Design review of an antibody Fv against a DUF985 domain-containing protein

The surface covered by this Fv, on a DUF985 domain-containing protein from Shewanella, spanned several strands, their neighboring loops and a short stretch of helix, mixing charged, polar and hydrophobic side chains. All structures were predicted, and every outcome came from comparing computed interfaces, with nothing measured.

Target sequence: MQNADDFIKFLELEQHVEGGFYRSSYRSETAFDPSRQLWSSIYFLLRTGEVSHFHRLTADEMWYFHAGQSLTIYMISPEGELTTAQLGLDLAAGERPQFLVPKGCIFGSAMNQDGFSLVGCMVSPGFTFDDFELFSQEALLAMYPQHKAVVQKLSRPEVN

Starting Fv: VH: QVELVQSGAEVKKPGESLKISCKGSGYSFTSYNMGWVRQAPGKGLEWMGIIDTSMGQTRYSPSFQGQVTISADKSISTAYLQWSSLKASDTAMYYCATQNHGNFRLKYWGQGTLVTVSS VL: DIALTQPASVSGSPGQSITISCTGTSSNIAAGNHVSWYQQHPGKAPKLMIYDVSRRPSGVSNRFSGSKSGNTASLTISGLQAEDEADYYCSSIDLSRMYVVFGGGTKLTVL

Structure prediction before any mutation:
Amino acid sequence: MQNADDFIKFLELEQHVEGGFYRSSYRSETAFDPSRQLWSSIYFLLRTGEVSHFHRLTADEMWYFHAGQSLTIYMISPEGELTTAQLGLDLAAGERPQFLVPKGCIFGSAMNQDGFSLVGCMVSPGFTFDDFELFSQEALLAMYPQHKAVVQKLSRPEVN
Amino acid sequence: QVELVQSGAEVKKPGESLKISCKGSGYSFTSYNMGWVRQAPGKGLEWMGIIDTSMGQTRYSPSFQGQVTISADKSISTAYLQWSSLKASDTAMYYCATQNHGNFRLKYWGQGTLVTVSS
Amino acid sequence: DIALTQPASVSGSPGQSITISCTGTSSNIAAGNHVSWYQQHPGKAPKLMIYDVSRRPSGVSNRFSGSKSGNTASLTISGLQAEDEADYYCSSIDLSRMYVVFGGGTKLTVL
Repeated sequence: MQNADDFIKFLELEQHVEGGFYRSSYRSETAFDPSRQLWSSIYFLLRTGEVSHFHRLTADEMWYFHAGQSLTIYMISPEGELTTAQLGLDLAAGERPQFLVPKGCIFGSAMNQDGFSLVGCMVSPGFTFDDFELFSQEALLAMYPQHKAVVQKLSRPEVN
Repeated sequence: QVELVQSGAEVKKPGESLKISCKGSGYSFTSYNMGWVRQAPGKGLEWMGIIDTSMGQTRYSPSFQGQVTISADKSISTAYLQWSSLKASDTAMYYCATQNHGNFRLKYWGQGTLVTVSS
Repeated sequence: DIALTQPASVSGSPGQSITISCTGTSSNIAAGNHVSWYQQHPGKAPKLMIYDVSRRPSGVSNRFSGSKSGNTASLTISGLQAEDEADYYCSSIDLSRMYVVFGGGTKLTVL
């Protein structure tokens, strides 16, 4: 079976500021508004020890499982509620092949076992860095001290 | 074959305006953002900012916010760097470079535009 | 503006290995894997030599390698050659503010 390096090389994936590896796959030529396309998509890959760090968008994001280990998507709602989703192919374990992360959630992900996970992610409206908000561990602990363990897992310490 | 061709050298006086250009070819212009990098004579590289060449959104280094304007015209595959009022300290080489969305990597570079500002 | 510290110069003899350091902070070096290295010969535009800490673009010699540990990234050039004489810049992303930072540059002299 193919490993992480095979996908990284073939799909020309690169490190992403949220964590893991990505490659922009498609972007709509149709605008949603003057600042954003109607949608955009990427390949996204995590390896052992890597996570998608907590970030927020004003766009909905669909996650599509492609290969490797299943992963947990962690979501903090605008109201502060932590929920999770299992993305993968083991239906008996309650894993789903796709999942919608609602806009406005602070979300991230981690693999359930060592190896790699390859997924597709699509956002609508299309991704922009002005819409992308990456959170420090200090900021998240101040807002959500009740979620300390998950926050520590999926965020980076703030530095000055 | 990716190529970024910048406009020619400029000699200006303090207070004058200036707009320099960077034209991309050999790739889909809107597939990469465009970054701008300054290098003062005998000094190192300084990242100035980036533009999303598809939608026109910009992000500036704190040192350059409000000091320059970055823009693009995707219909002619061209990005621009613009000053409303040049200072002598703006004397430098200015490079454009393609820049990735998710990690800001500067992959393909233009040849540079030398801007000299002196009285 | 700030951010990444490189030695001003490094020298070596042909055939030797040399290492250029790039020291930053947790937010720009340790936290992510976005270190790049650029080579610049006099009068020329910079050329990307290493990205994502340790990856080489197509066409870059395997004599160039990159790594990091904690807040310090390193570029190693093995089998030093005369044409390696150039200025070398590290760069990364400051993840707290989402912008690119450069090191001050290192002049490599081959003796």

Numbering is sequential along each chain. Binder residues are marked VH or VL, and unmarked residues belong to the target. The parent is the best design at the time.

The first candidate substituted S to L at VH position 54, in CDR-H2, where serine hydrogen-bonded to Q37. It was predicted to bind far less tightly than the parent and was dropped. No reliable pose emerged. Losing the hydroxyl may have mattered in these surroundings, but the cause remained uncertain.

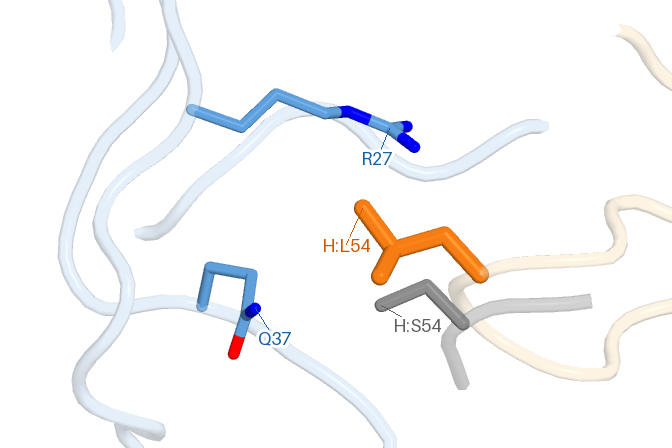
S to L at VH position 54, with the old side chain gray, the new one orange, and target R27 and Q37 blue. Dashes in these pictures mark polar contacts in a single prediction; the discussion ignores those that don't recur across predictions.

The second candidate combined D to K at VH position 52, G to D at VH position 102 and S to K at VL position 27. VH D52 had formed a salt bridge with R27, the VH G102 backbone had hydrogen-bonded to Y22 and the V17 backbone, and VL S27 had rested against V159. Predicted affinity declined steeply from the parent, and the Fv could not be placed with confidence. A lysine facing R27 could have been repelled, though no substitution was isolated.

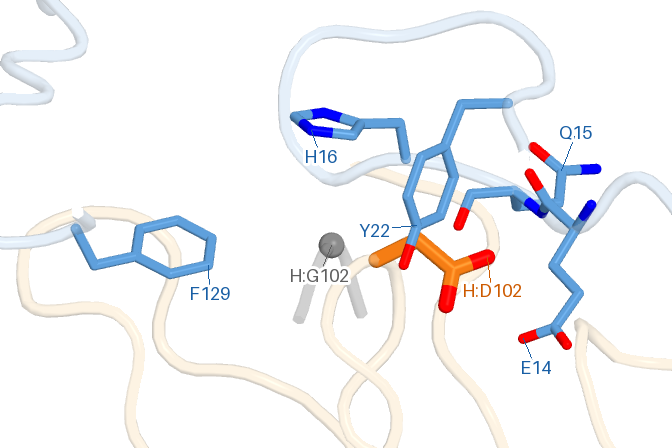
G to D at VH position 102, laid onto the parent's pose, with target E14, Q15, H16 and Y22.

The third candidate substituted H to E at VH position 101, in CDR-H3, where histidine hydrogen-bonded to R27. It behaved in the model as an improved binder and became the parent. The glutamate formed a salt bridge with R27 and lay against F127, so charge pairing with the arginine probably explained the gain.

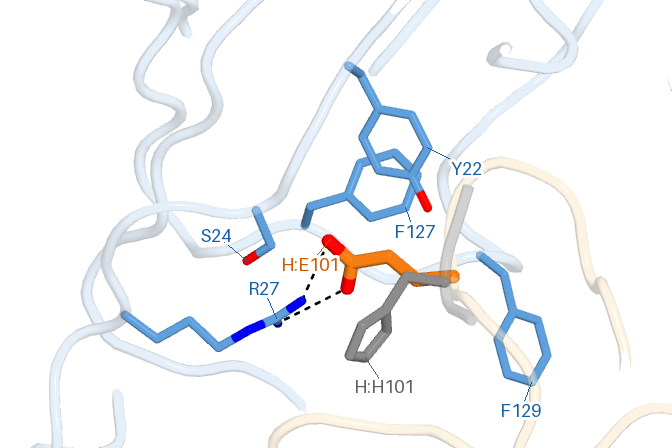
H to E at VH position 101, with target Y22, R27, F127 and F129.

The fourth candidate carried G to Y at VH position 102, N to Y at VL position 33 and R to M at VL position 55. The glycine had bonded to V17 and Y22, the asparagine to Q15, and the arginine to the L13 backbone. This variant was expected to bind much more weakly than the parent. Its pose was uncertain, and either added bulk or lost hydrogen bonds could have been responsible.

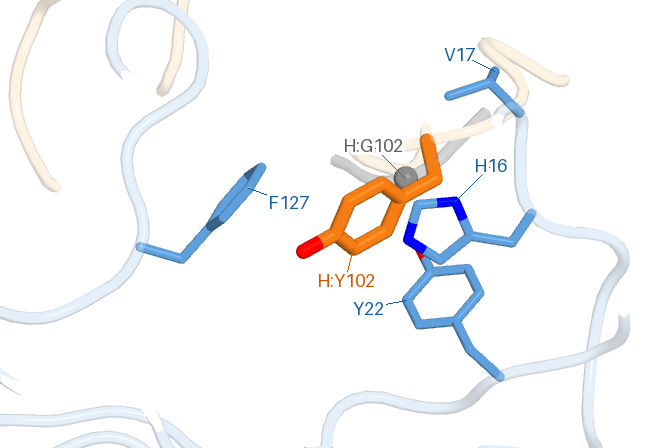
G to Y at VH position 102, with target H16, V17, Y22 and F127.

The fifth candidate joined K to R at VH position 107, H to V at VL position 34 and D to N at VL position 52. The lysine had made no lasting contact. The histidine had lain along Q15, H16 and V17, bonding to the H16 backbone, while the aspartate had bonded to the Q15 backbone. Computed affinity fell far below the parent's, with no dependable pose. Disturbing two neighbors of Q15 at once was a plausible cause.

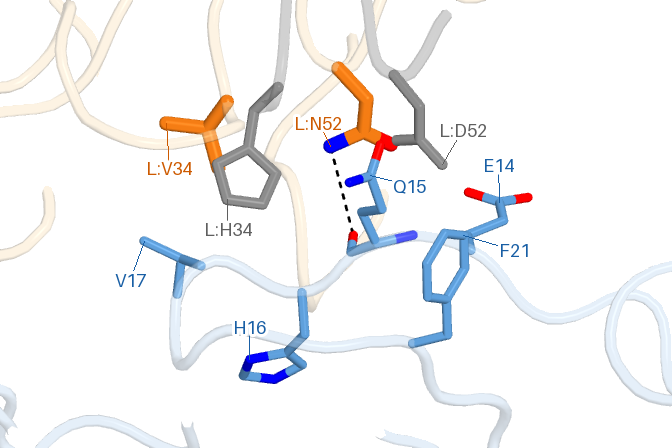
H to V at VL position 34 and D to N at VL position 52, with target Q15, H16 and V17.

The sixth candidate made E to I at VH position 101, N to Y at VH position 103 and H to F at VL position 34. The glutamate had paired with R27, the asparagine had hydrogen-bonded to E14 and the Q15 backbone, and the histidine had covered Q15 through V17. It was modelled as a severely compromised binder beside the parent, without a settled pose. Replacing these polar groups with largely hydrophobic ones probably left target partners unsatisfied.

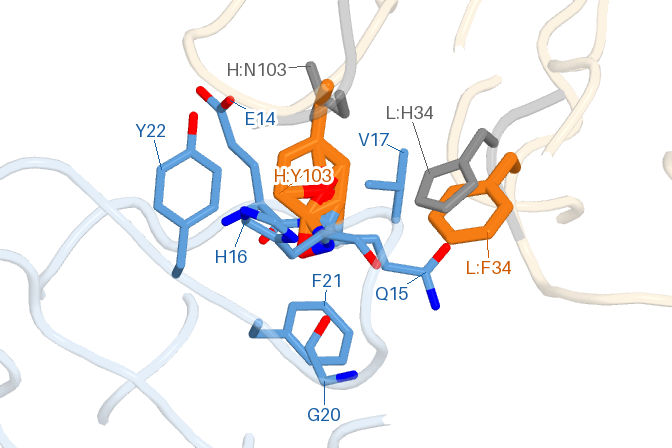
N to Y at VH position 103 and H to F at VL position 34, with target E14 through V17.

The seventh candidate tested G to Y at VH position 102 alone, where the backbone bonded to V17 and Y22. It was predicted to bind far less tightly than the parent. No trustworthy pose resulted, but the loop probably approached the target too closely to admit a ring, or needed a backbone shape favoring glycine.

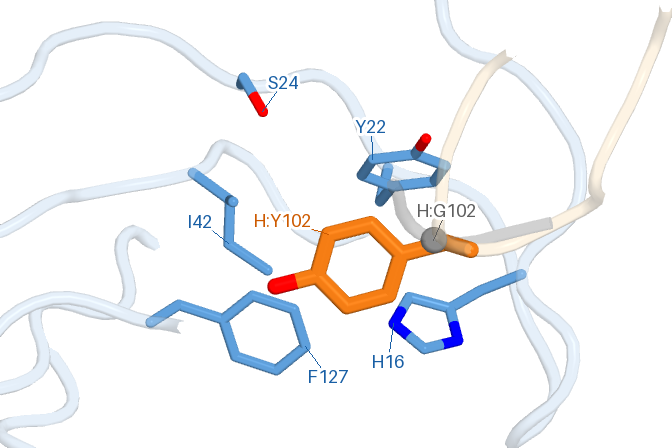
G to Y at VH position 102, with target H16, Y22, S24, I42 and F127.

The eighth candidate substituted N to T at VH position 103, where asparagine bonded to E14 and the Q15 backbone. Predicted affinity dropped sharply from the parent, and the binding mode was unresolved. Threonine, although polar, is shorter and branched, and likely could not reach both partners.

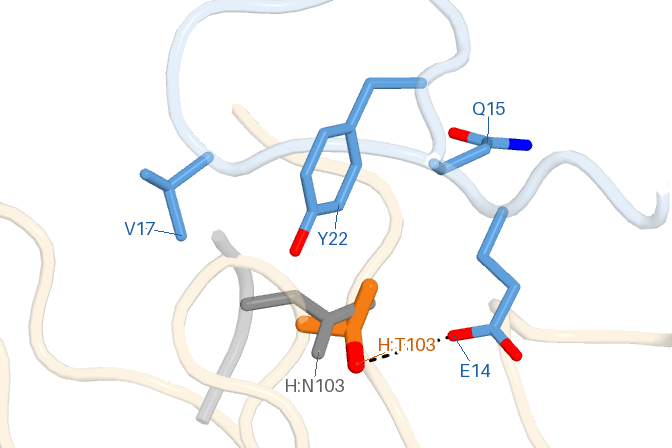
N to T at VH position 103, with target E14, Q15, V17 and Y22.

The ninth candidate combined T to W at VH position 58, G to D at VL position 32 and M to L at VL position 98. The threonine had grazed F129 and D130, the glycine had brushed R156, and the methionine had nestled against V17 and F132. It behaved in the model as a much poorer binder than the parent. Without a credible pose, contacts could not explain the loss.

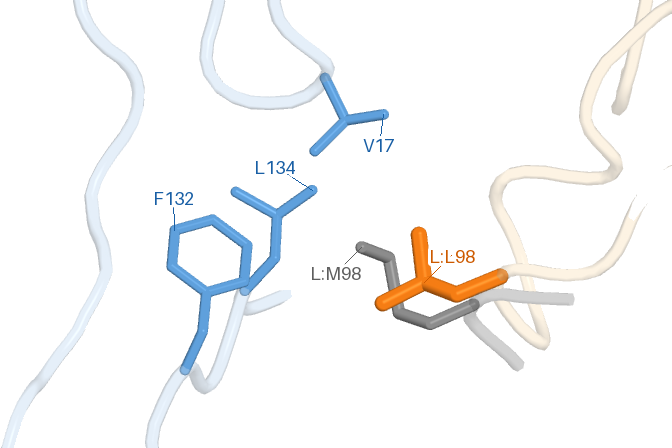
M to L at VL position 98, with target V17, F132 and L134.

The tenth candidate carried N to I at VH position 33, N to Y at VH position 103 and R to N at VL position 55. The old residues had, respectively, skimmed F129, bonded to E14 and Q15, and bonded to the L13 backbone. Binding was expected to be far weaker than the parent's, and no clear pose was found. Losing the VH N103 amide was a reasonable suspect, given the threonine result.

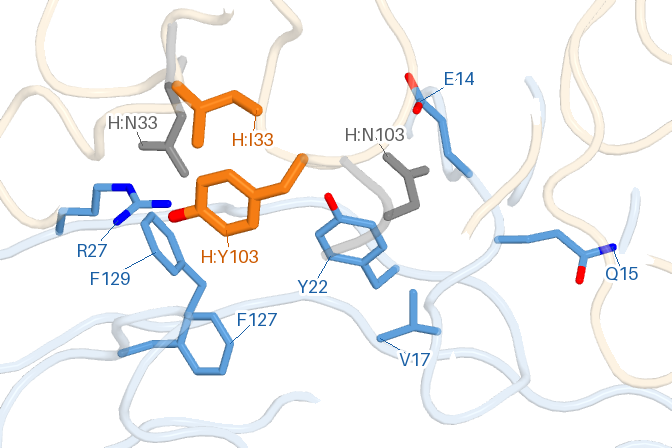
N to Y at VH position 103 and N to I at VH position 33, laid onto the parent's pose, with target E14, Q15 and F129.

The eleventh candidate joined S to L at VH position 54, M to S at VH position 55 and H to L at VL position 34. The serine had bonded to Q37, the methionine had lain across S35, R36 and Q37, and the histidine had covered Q15 through V17. Computed affinity improved over the parent, and all three substitutions were carried forward. VH L54 packed against R27 and Q37, VH S55 bonded to the S35 backbone, and VL L34 touched Q15 and V17 without the H16 bond. VH Q57 shifted its hydrogen bonding from T128 to D130 and the F129 backbone. Since VH L54 had fared badly alone, a smaller neighbor may have made room for it, although VL L34 and VH E101 also distinguished this background.

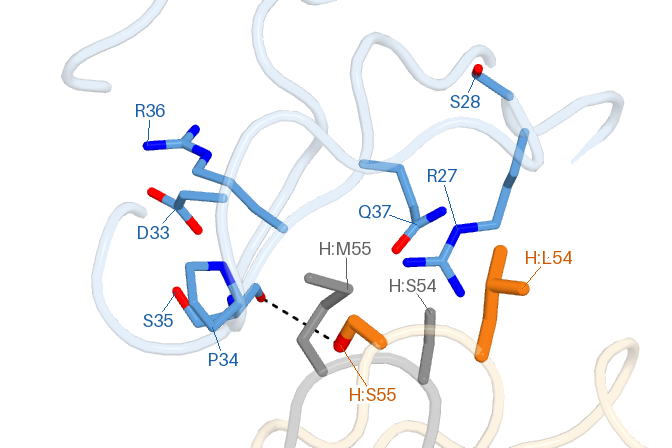
S to L at VH position 54 and M to S at VH position 55, with target R27, S35, R36 and Q37.

The twelfth candidate substituted N to D at VH position 33, in CDR-H1, where asparagine lightly touched F129. It was modelled as a badly compromised binder relative to the new parent. The aspartate found no stable partner, and VH Q57 lost its hold on F129 and D130. An unpaired charge beside a hydrophobic ring was probably costly.

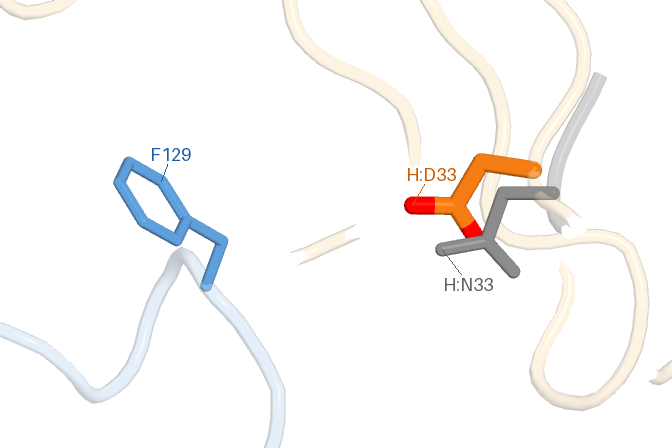
N to D at VH position 33, with target F129.

The thirteenth candidate made N to L at VH position 33, N to D at VH position 100 and A to G at VL position 31. VH N33 had grazed F129, VH N100 had hydrogen-bonded to E14, and the VL A31 backbone had bonded to R156. It was predicted to bind less tightly than the parent. The leucine settled against F129, the aspartate bonded to Y22 but sat near E14, and the glycine scarcely reached R156. Repulsion from E14 or the lost R156 bond may have outweighed the added packing.

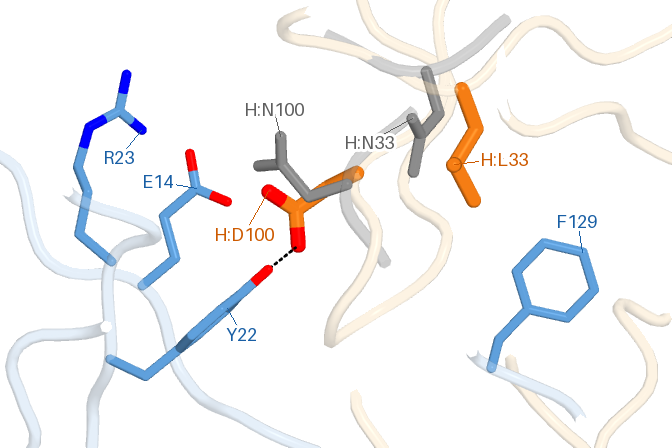
N to D at VH position 100 and N to L at VH position 33, with target E14, Y22 and F129.

The fourteenth candidate combined I to Y at VH position 50, N to T at VH position 103 and R to I at VL position 55. The isoleucine had pressed against F129, the asparagine had bonded to E14 and Q15, and the arginine now only brushed I8, L13, E14 and F21. Modelled affinity showed a large decline from the parent, with no reliable pose. The threonine, already damaging alone, may have sufficed.

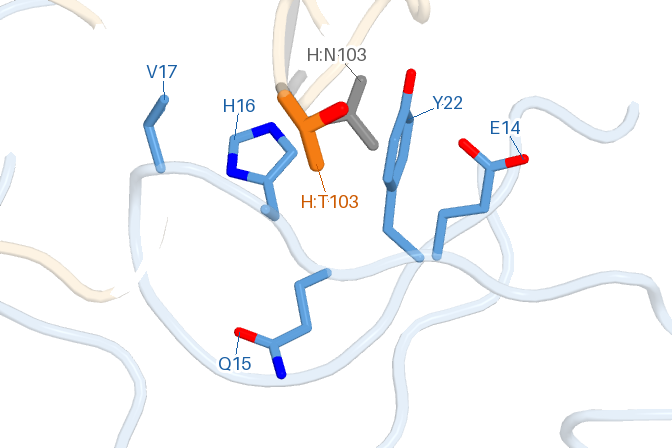
N to T at VH position 103, with target E14 through V17 and Y22.

The fifteenth candidate carried Q to G at VH position 57, A to G at VL position 30 and D to E at VL position 94. The glutamine had touched T128 and bonded to D130 and the F129 backbone, the alanine had grazed V159, and the aspartate had lacked a consistent contact. It behaved in the model as an improved binder and replaced the parent. VH G57 only skimmed P34, S35 and F129, neither new VL residue held the target, and VH S55 gained packing against R36 and Q37. Glycine may have let CDR-H2 settle differently, but the contacts did not clearly explain the gain.

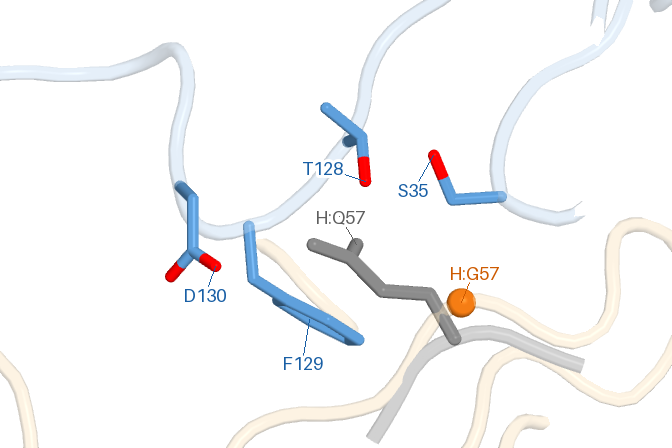
Q to G at VH position 57, with target S35, T128, F129 and D130.

That candidate was the best overall, with a confidently modelled interface and far better predicted binding than the start. It retained the substitutions giving VH L54, S55, G57 and E101, and VL G30, L34 and E94.

Final Fv: VH: QVELVQSGAEVKKPGESLKISCKGSGYSFTSYNMGWVRQAPGKGLEWMGIIDTLSGGTRYSPSFQGQVTISADKSISTAYLQWSSLKASDTAMYYCATQNEGNFRLKYWGQGTLVTVSS VL: DIALTQPASVSGSPGQSITISCTGTSSNIGAGNLVSWYQQHPGKAPKLMIYDVSRRPSGVSNRFSGSKSGNTASLTISGLQAEDEADYYCSSIELSRMYVVFGGGTKLTVL

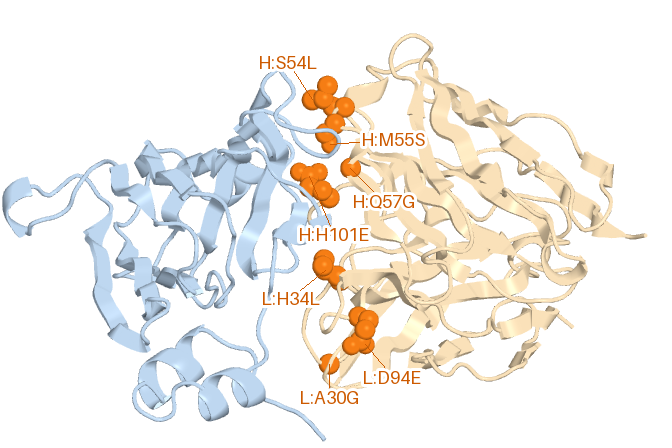
The final complex, with the target pale blue, the binder pale orange and side chains differing from the start as orange spheres.

The predictions favored a polar CDR-H3 at the heart of the interface: glycine at VH 102 against V17 and Y22, asparagine at VH 103 bridging E14 and Q15, and VH N100 and VH R105 also engaging E14. They favored acidic side chains at VH 52 and VH 101 near R27, although in the final model only VH D52 kept its salt bridge, while VH E101 lay against Y22, F127 and F129. Hydrophobic side chains covered F129 (VH I50 and VH F104) and V17 (VL positions 34, 93, 95 and 98), and VH R59 paired with D130, though several of these were never varied. In CDR-H2, leucine at VH 54 with small residues at VH 55 and VH 57 was favored only within combinations. The predictions argued against bulk at VH 102, replacing the amide at VH 103 and an acid at VH 33, and more tentatively against like charges facing E14 or R27.